# Editing a minibinder against a DUF2255 family protein

The target is a DUF2255 family protein from Microbacteriaceae, and the binder is an 83-residue miniprotein.

Target sequence: MTFSDVVNHLDATRVVAIITRRQDGSPTATPIWAVVIDGEPYVRSAYGETAWWYRHVMAGREVAFATEDGAVAERDKEAALSLPREAVALEAIPADDPINDRIDEALWAKYADEPSSVEETITPRARACTFRVVAP

Starting binder: MTVRVRPRPSAFDAARRNNIADAAAEEGLTGVRSVTLEGREITIEVTPDSLELLVAEMEKIATDPAFLDIIEQLRRYVERARR

Predicted complex (target, then binder):
Amino acid sequence: MTFSDVVNHLDATRVVAIITRRQDGSPTATPIWAVVIDGEPYVRSAYGETAWWYRHVMAGREVAFATEDGAVAERDKEAALSLPREAVALEAIPADDPINDRIDEALWAKYADEPSSVEETITPRARACTFRVVAP
Amino acid sequence: MTVRVRPRPSAFDAARRNNIADAAAEEGLTGVRSVTLEGREITIEVTPDSLELLVAEMEKIATDPAFLDIIEQLRRYVERARR
């Protein structure tokens, strides 16, 4: 699967599963949101630094996305870990980067039916924990 | 002991349940036996000592209002277990 196929999946899918590694090397799956702007995907931690997937990324551990619908991670982490996945790299976005306003707009557009949850993703806390998804 | 907490409604409730399980695993709290979500209720099977340690670890890093609410609910269980 190409990185372009990963971008298309992140764009087309409402809930995606990010796969990260715990300290002991074991994988864990977290259901998150993603938006694509000008062909580039972005993800945020809605609950900021409290998120262990964010902390796993900041610790320099391996990152992947499931390439099938990640909503299964909401009910069954083991099923999510059985999905095919593709490794990616994440580049941190500074909290004051102007792309953050475009990310806010894309979140409102994609997830308009969950307005209170969108509000959780556009706080200063969430902006400070934003990444661009790039090829590994 | 069995601990039950009900977070405020959010699209991220399942991610928060997963985050509690990941916190326990990262900190090596083997007394946390399970963390499950049924409907909107998070159920934790845990020893009293591990619950107290889990709450302490969550307090160090939590800035999210929904996690602060979960911590407050868990503290009531810690206080009850001390009696």

All structures and effects on binding described here come from computer modelling, not from measurement.

The binder lays its first helix across the target, with Asn19, Asp22, Ala23 and Glu26 gathered around target Trp52. In the preceding loop, binder Phe12 sits among target Trp33, Ala46, Ser117, Glu120 and Thr121. A second stretch of the binder, from Ile61 to Phe67, meets target Tyr47, Thr50 and their neighbours.

Each variant is made from and compared with the parent sequence, meaning the best design so far. An edit is carried forward only if it improves on that parent.

## Ala23Lys

Binder Ala23, in the first helix, rests against target Trp52. With lysine here, the variant is predicted to bind far worse. No reliable bound arrangement emerges, so the cause is uncertain, but a positive charge may be unwelcome near target Arg22 and Lys77.

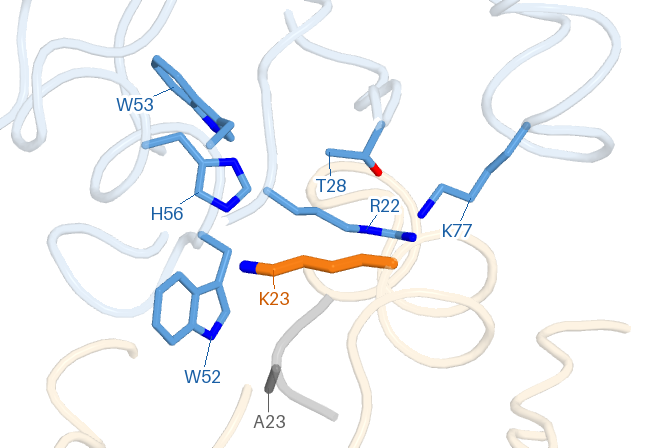
Ala23Lys laid onto the parent's pose, with the old side chain in gray, the new one in orange and target residues, including Arg22, Trp52 and Lys77, in blue. Each close-up shows one of several predicted models, with close polar atoms joined by dashes; only those that persist from model to model count as bonds in the text.

## Asp22Ser

Binder Asp22 forms salt bridges with target Arg22 and Lys77, hydrogen bonds to Thr28 and lies against Thr28 and Trp52. The serine variant scores far below the parent sequence. Only the Trp52 contact survives at this position, probably because a short, neutral side chain cannot replace a carboxylate between positive charges.

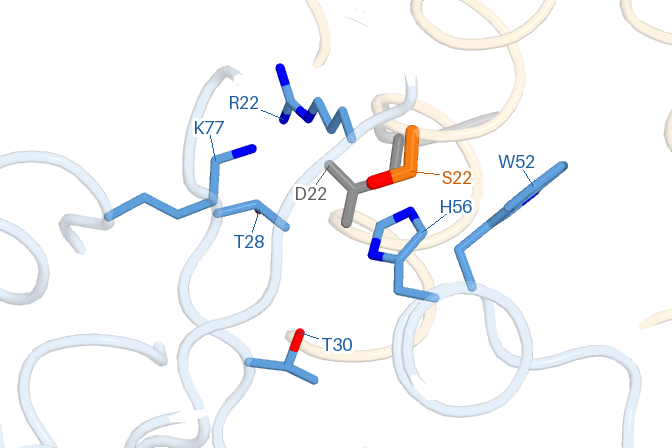
Asp22Ser with target Arg22, Thr28, Trp52 and Lys77.

## Asp64Asn

Binder Asp64, in the loop between the second and third helices, touches target Tyr47. Swapping its acid for an amide makes predicted binding far worse.

Asn64 hydrogen bonds to target Thr50, Arg125 and the Tyr47 backbone, while binder Ala15 loses its contacts with target Pro31 and Tyr47. The new bonds may come at the cost of how the first helix sits, so it pays to look beyond the edited residue.

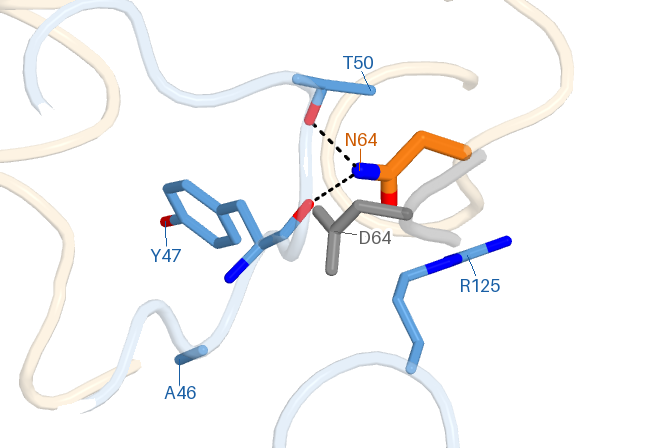
Asp64Asn with target Ala46, Tyr47, Thr50 and Arg125.

## Arg16Ala

Binder Arg16, in the first helix, lies against target Tyr47 and forms a salt bridge with Glu120. Trimmed to alanine, the variant scores far below the parent sequence and cannot be placed on the target with confidence. One possible reason is that a methyl group is too small to cover the Tyr47 ring.

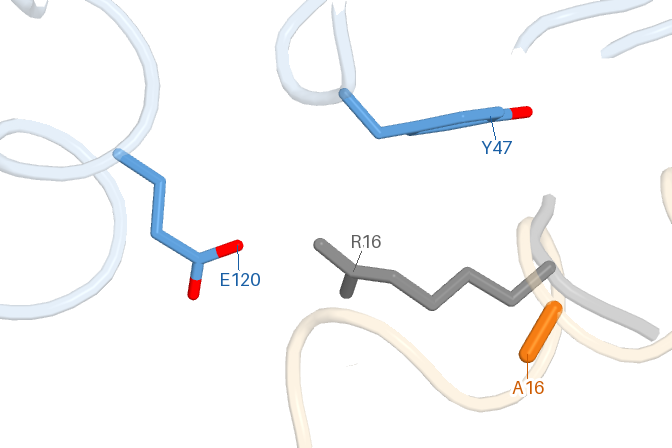
Arg16Ala laid onto the parent's pose, with target Tyr47 and Glu120.

## Asp22Arg

This edit reverses the charge of binder Asp22, the partner of target Arg22 and Lys77. The variant is predicted to bind far worse, and its position on the target is uncertain. A long, positive side chain would probably both crowd this site and repel its basic residues.

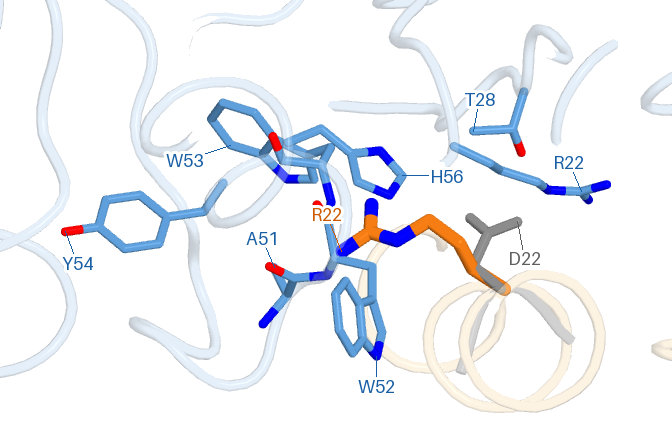
Asp22Arg laid onto the parent's pose, with target Arg22, Thr28, Trp52 and His56.

## Arg16Val

Valine replaces binder Arg16, which touches target Tyr47 and pairs with Glu120. The variant scores above the parent sequence, and the edit is carried forward.

Val16 keeps the Tyr47 contact without the salt bridge. Elsewhere, binder Phe12 gains target Tyr47, binder Ala11 reaches target Glu114 and binder Asp64 bonds to target Thr50, although binder Phe12 and Ala15 also give up contacts. Taken with the alanine result, this suggests that nonpolar bulk against Tyr47 matters more here than charge.

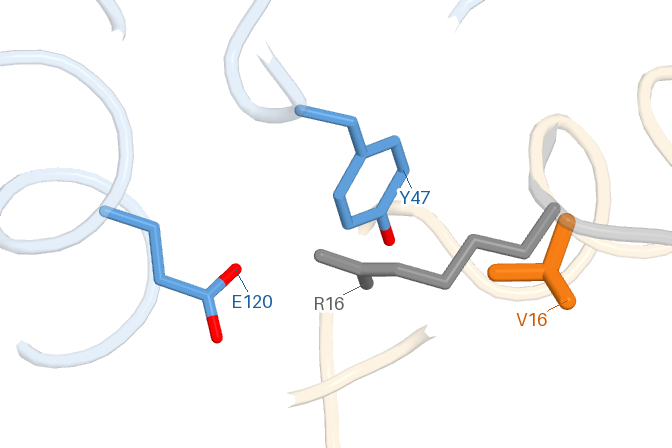
Arg16Val with target Tyr47 and Glu120.

## Glu26Gln

Binder Glu26 forms a salt bridge with target Arg61, hydrogen bonds to His56 and the Gln23 backbone, and touches Trp52. With glutamine, predicted binding is far worse, and no dependable complex is found. Because the two side chains are nearly the same shape, the likely loss is the carboxylate's charge and its ability to accept hydrogen bonds on both oxygens.

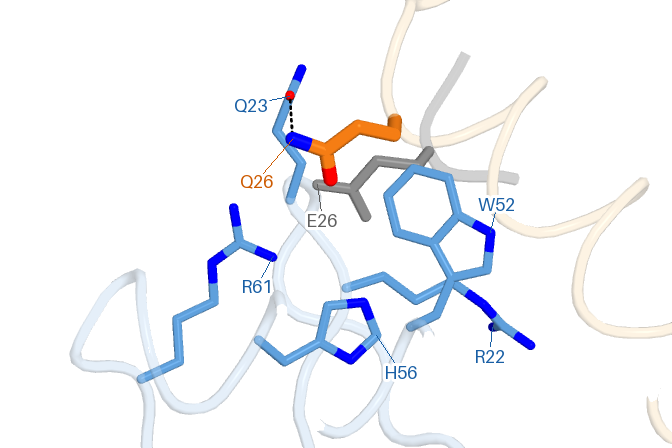
Glu26Gln with target Gln23, Trp52, His56 and Arg61.

## Ala15Leu

In the parent sequence, binder Ala15 only grazes target Thr30, Pro31 and Tyr47. The leucine variant scores far below it and yields no trustworthy bound structure. A bulky, wholly nonpolar side chain may fit poorly beside the target backbone here. Light contact does not always mean there is a hydrophobic pocket to fill.

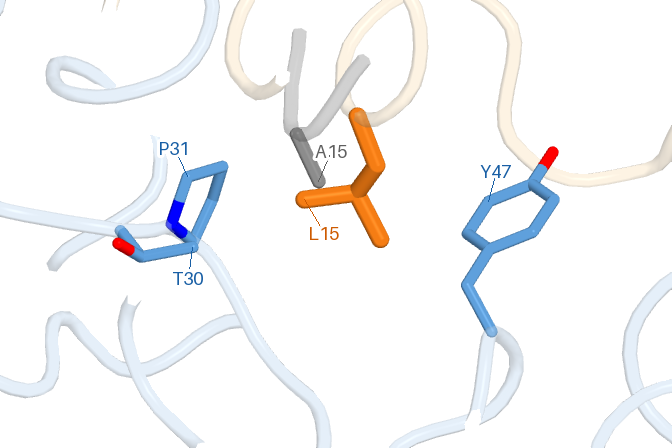
Ala15Leu with target Thr30, Pro31 and Tyr47.

## Ala23Met

Methionine replaces binder Ala23 beside target Trp52. The variant scores about level with the parent sequence, so alanine stays. Met23 lies against Trp52 and finds no new partner. There seems to be room for a long side chain, which points to charge rather than length as lysine's problem.

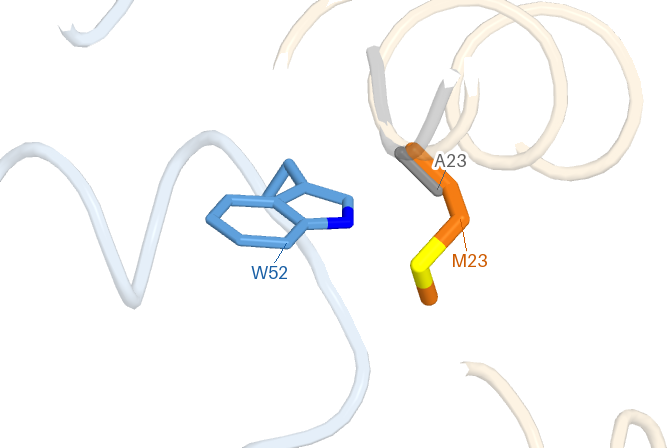
Ala23Met with target Trp52.

## Asp13Leu

Binder Asp13, at the start of the first helix, makes no lasting contact with the target. The leucine variant is predicted to bind better and becomes the parent sequence, which now carries Leu13 and Val16.

Leu13 has no consistent partner either. Binder Asp64 now bonds to target Thr50 through its backbone instead of its side chain, and some packing against target Tyr47 and Arg125 is lost. These contacts do not explain the gain, which might arise within the binder itself.

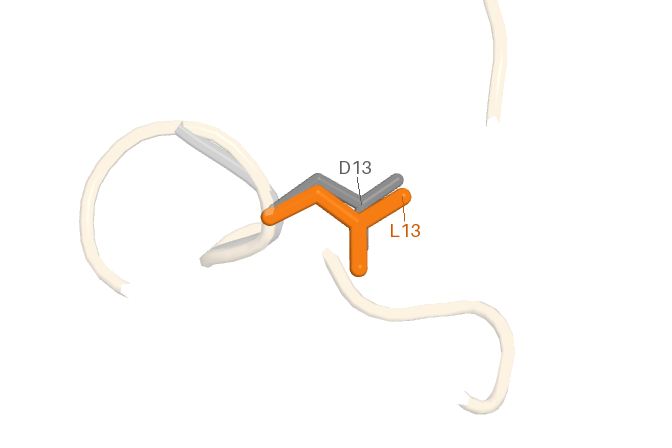
Asp13Leu, with no target residue close enough to be drawn.

## Asp22Glu

In this parent, binder Asp22 pairs with target Arg22, hydrogen bonds to Thr28 and touches Trp52. Glutamate keeps the charge and adds a methylene group. The variant scores far below the parent sequence.

Glu22 retains those contacts and also pairs with target Lys77. However, binder Arg17 loses its bonds to the backbone of target Ala73 and Glu74, and binder Ser10 loses its bond to target Glu120. The longer side chain may nudge the helix out of place, so length seems to matter along with charge.

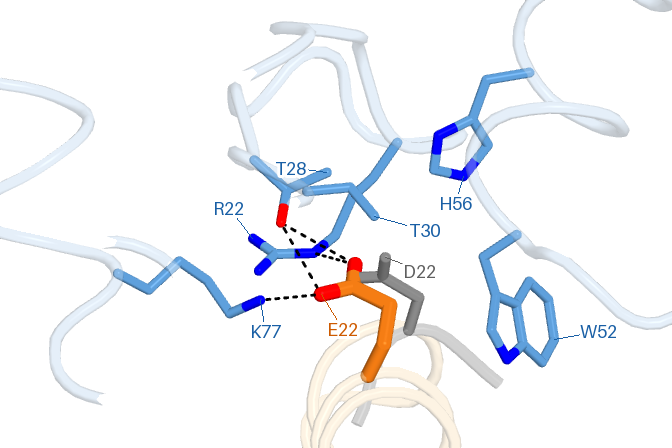
Asp22Glu with target Arg22, Thr28, Trp52 and Lys77.

## Val16Ile

Binder Val16 rests on target Tyr47, and isoleucine extends it by a carbon. Predicted binding is essentially unchanged, and valine stays. Ile16 touches the same ring, while binder Ser10 gains a bond to target Tyr47 and binder Asp64 loses its bond to target Thr50. Either branched side chain appears to cover the ring adequately.

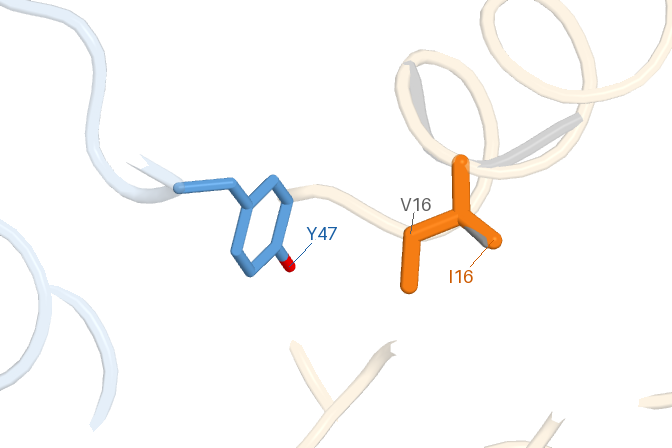
Val16Ile with target Tyr47.

## Ala15Asn

Asparagine replaces binder Ala15, which now just brushes target Thr30 and Pro31. The variant scores about the same as the parent sequence and is not kept.

Asn15 hydrogen bonds to the backbone of target Pro31 and touches Tyr47. Other contacts form nearby, but binder Asn19 loses its packing against target Trp52, so gains and losses may cancel. The backbone bond could explain why asparagine is tolerated where the similarly sized leucine is not.

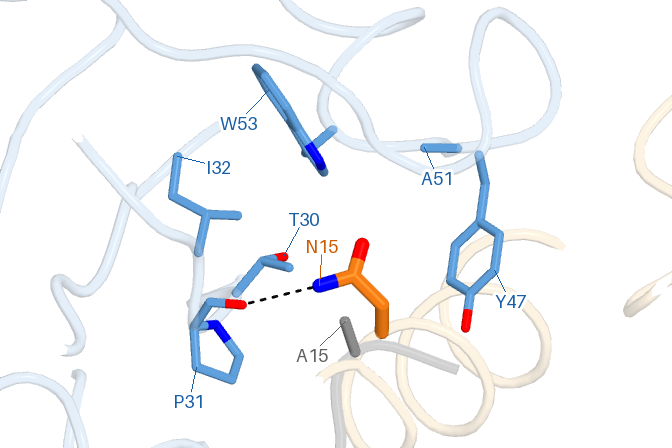
Ala15Asn with target Thr30, Pro31 and Tyr47.

## Phe67Arg

Binder Phe67, in the third helix, lies against target Tyr47 and Thr50. With arginine there, the design is predicted to bind worse. Arg67 keeps only Thr50, and binder Asn19 no longer packs against target Ala51 and Trp52. An aromatic ring probably suits Tyr47 better than a flexible, charged chain does at this position.

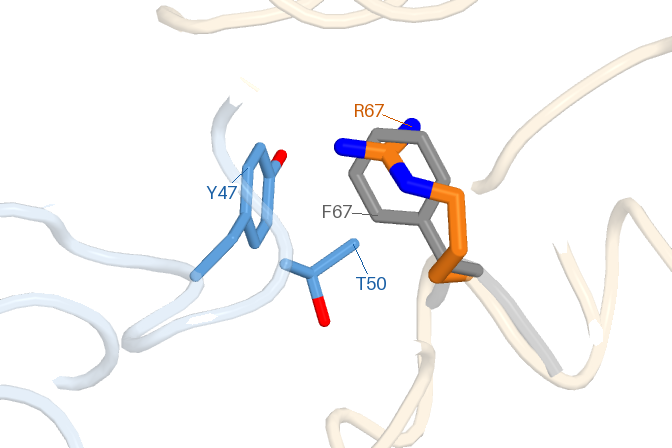
Phe67Arg with target Tyr47 and Thr50.

## Phe12Tyr

Binder Phe12 is surrounded by target Trp33, Ala46, Tyr47, Ser117, Glu120 and Thr121, and tyrosine adds a hydroxyl to its ring. The variant scores far below the parent sequence, with no convincing placement on the target. The pocket may lack either the room or a well-placed hydrogen bond partner for that hydroxyl.

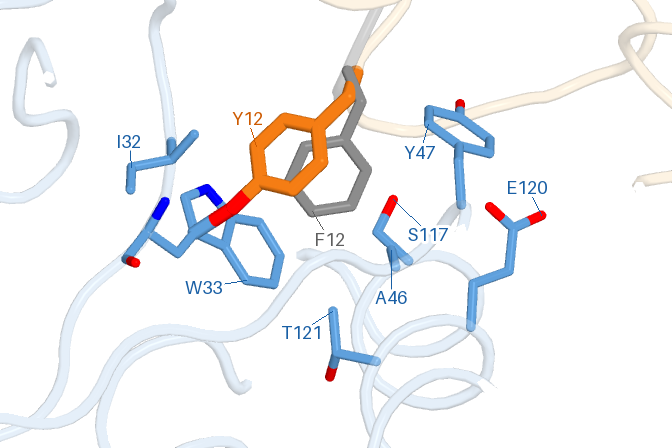
Phe12Tyr with target Trp33, Ala46, Tyr47, Ser117, Glu120 and Thr121.

## Ala14Tyr

Binder Ala14 touches target Glu74 from early in the first helix. Predicted binding is worse with tyrosine. Tyr14 still meets Glu74, but binder Arg17 loses its bonds to the backbone of target Ala73 and Glu74, and binder Asp64 loses its bond to target Thr50. The large ring may hold the binder away from this target helix.

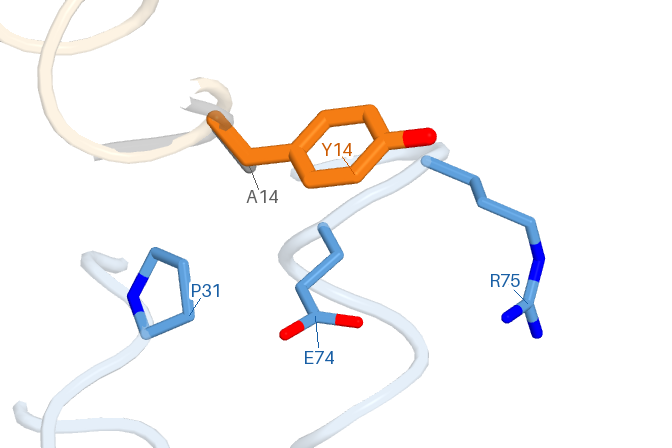
Ala14Tyr with target Pro31, Glu74 and Arg75.

## Ala23Gln

Glutamine replaces binder Ala23, whose methyl group meets target Trp52. The variant scores above the parent sequence, and the edit is kept.

Binder Gln23 both lies against Trp52 and hydrogen bonds to it. That bond plausibly separates it from methionine, which offers packing alone, and the neutral amide avoids lysine's positive charge.

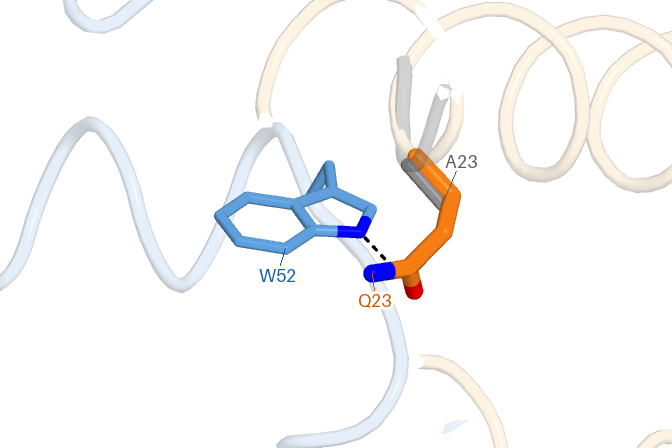
Ala23Gln with target Trp52.

## The design with Asp13Leu, Arg16Val and Ala23Gln

The best design overall carries these three edits. It is predicted to bind far better than the starting design, and its interface is modelled with confidence.

Final binder: MTVRVRPRPSAFLAAVRNNIADQAAEEGLTGVRSVTLEGREITIEVTPDSLELLVAEMEKIATDPAFLDIIEQLRRYVERARR

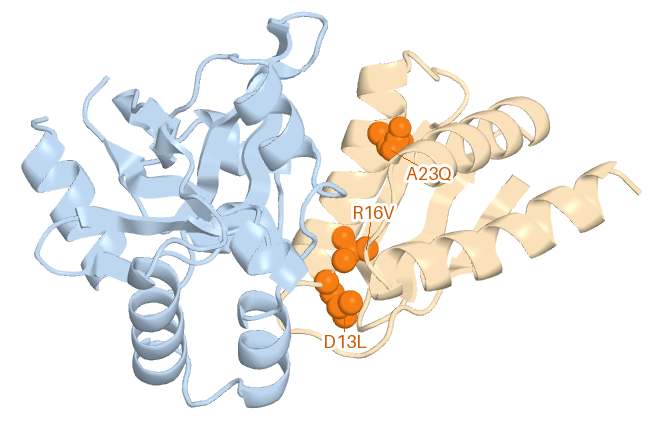
The whole final complex, with the target in pale blue, the binder in pale orange and the side chains of binder Leu13, Val16 and Gln23 as orange spheres.

## What this target wants from a binder

Around target Trp52, the predictions favor acidic binder residues facing the basic side chains: aspartate at position 22 for target Arg22 and Lys77, and glutamate at 26 for target Arg61. Binder position 23 does best with glutamine, a neutral side chain that can hydrogen bond to Trp52.

Around target Trp33 and Tyr47, they favor nonpolar binder residues: phenylalanine at 12 and 67, and valine or isoleucine at 16. Alanine suits binder positions 14 and 15, with asparagine tolerated at 15. Leucine is preferred to aspartate at 13, for reasons the contacts leave open.

The predictions argue against neutralizing the acids at binder positions 22, 26 and 64, lengthening the one at 22, or placing positive charge at 22, 23 or 67. They also disfavor a hydroxyl on the ring at 12, a large ring at 14, nonpolar bulk at 15 and a side chain as small as alanine at 16.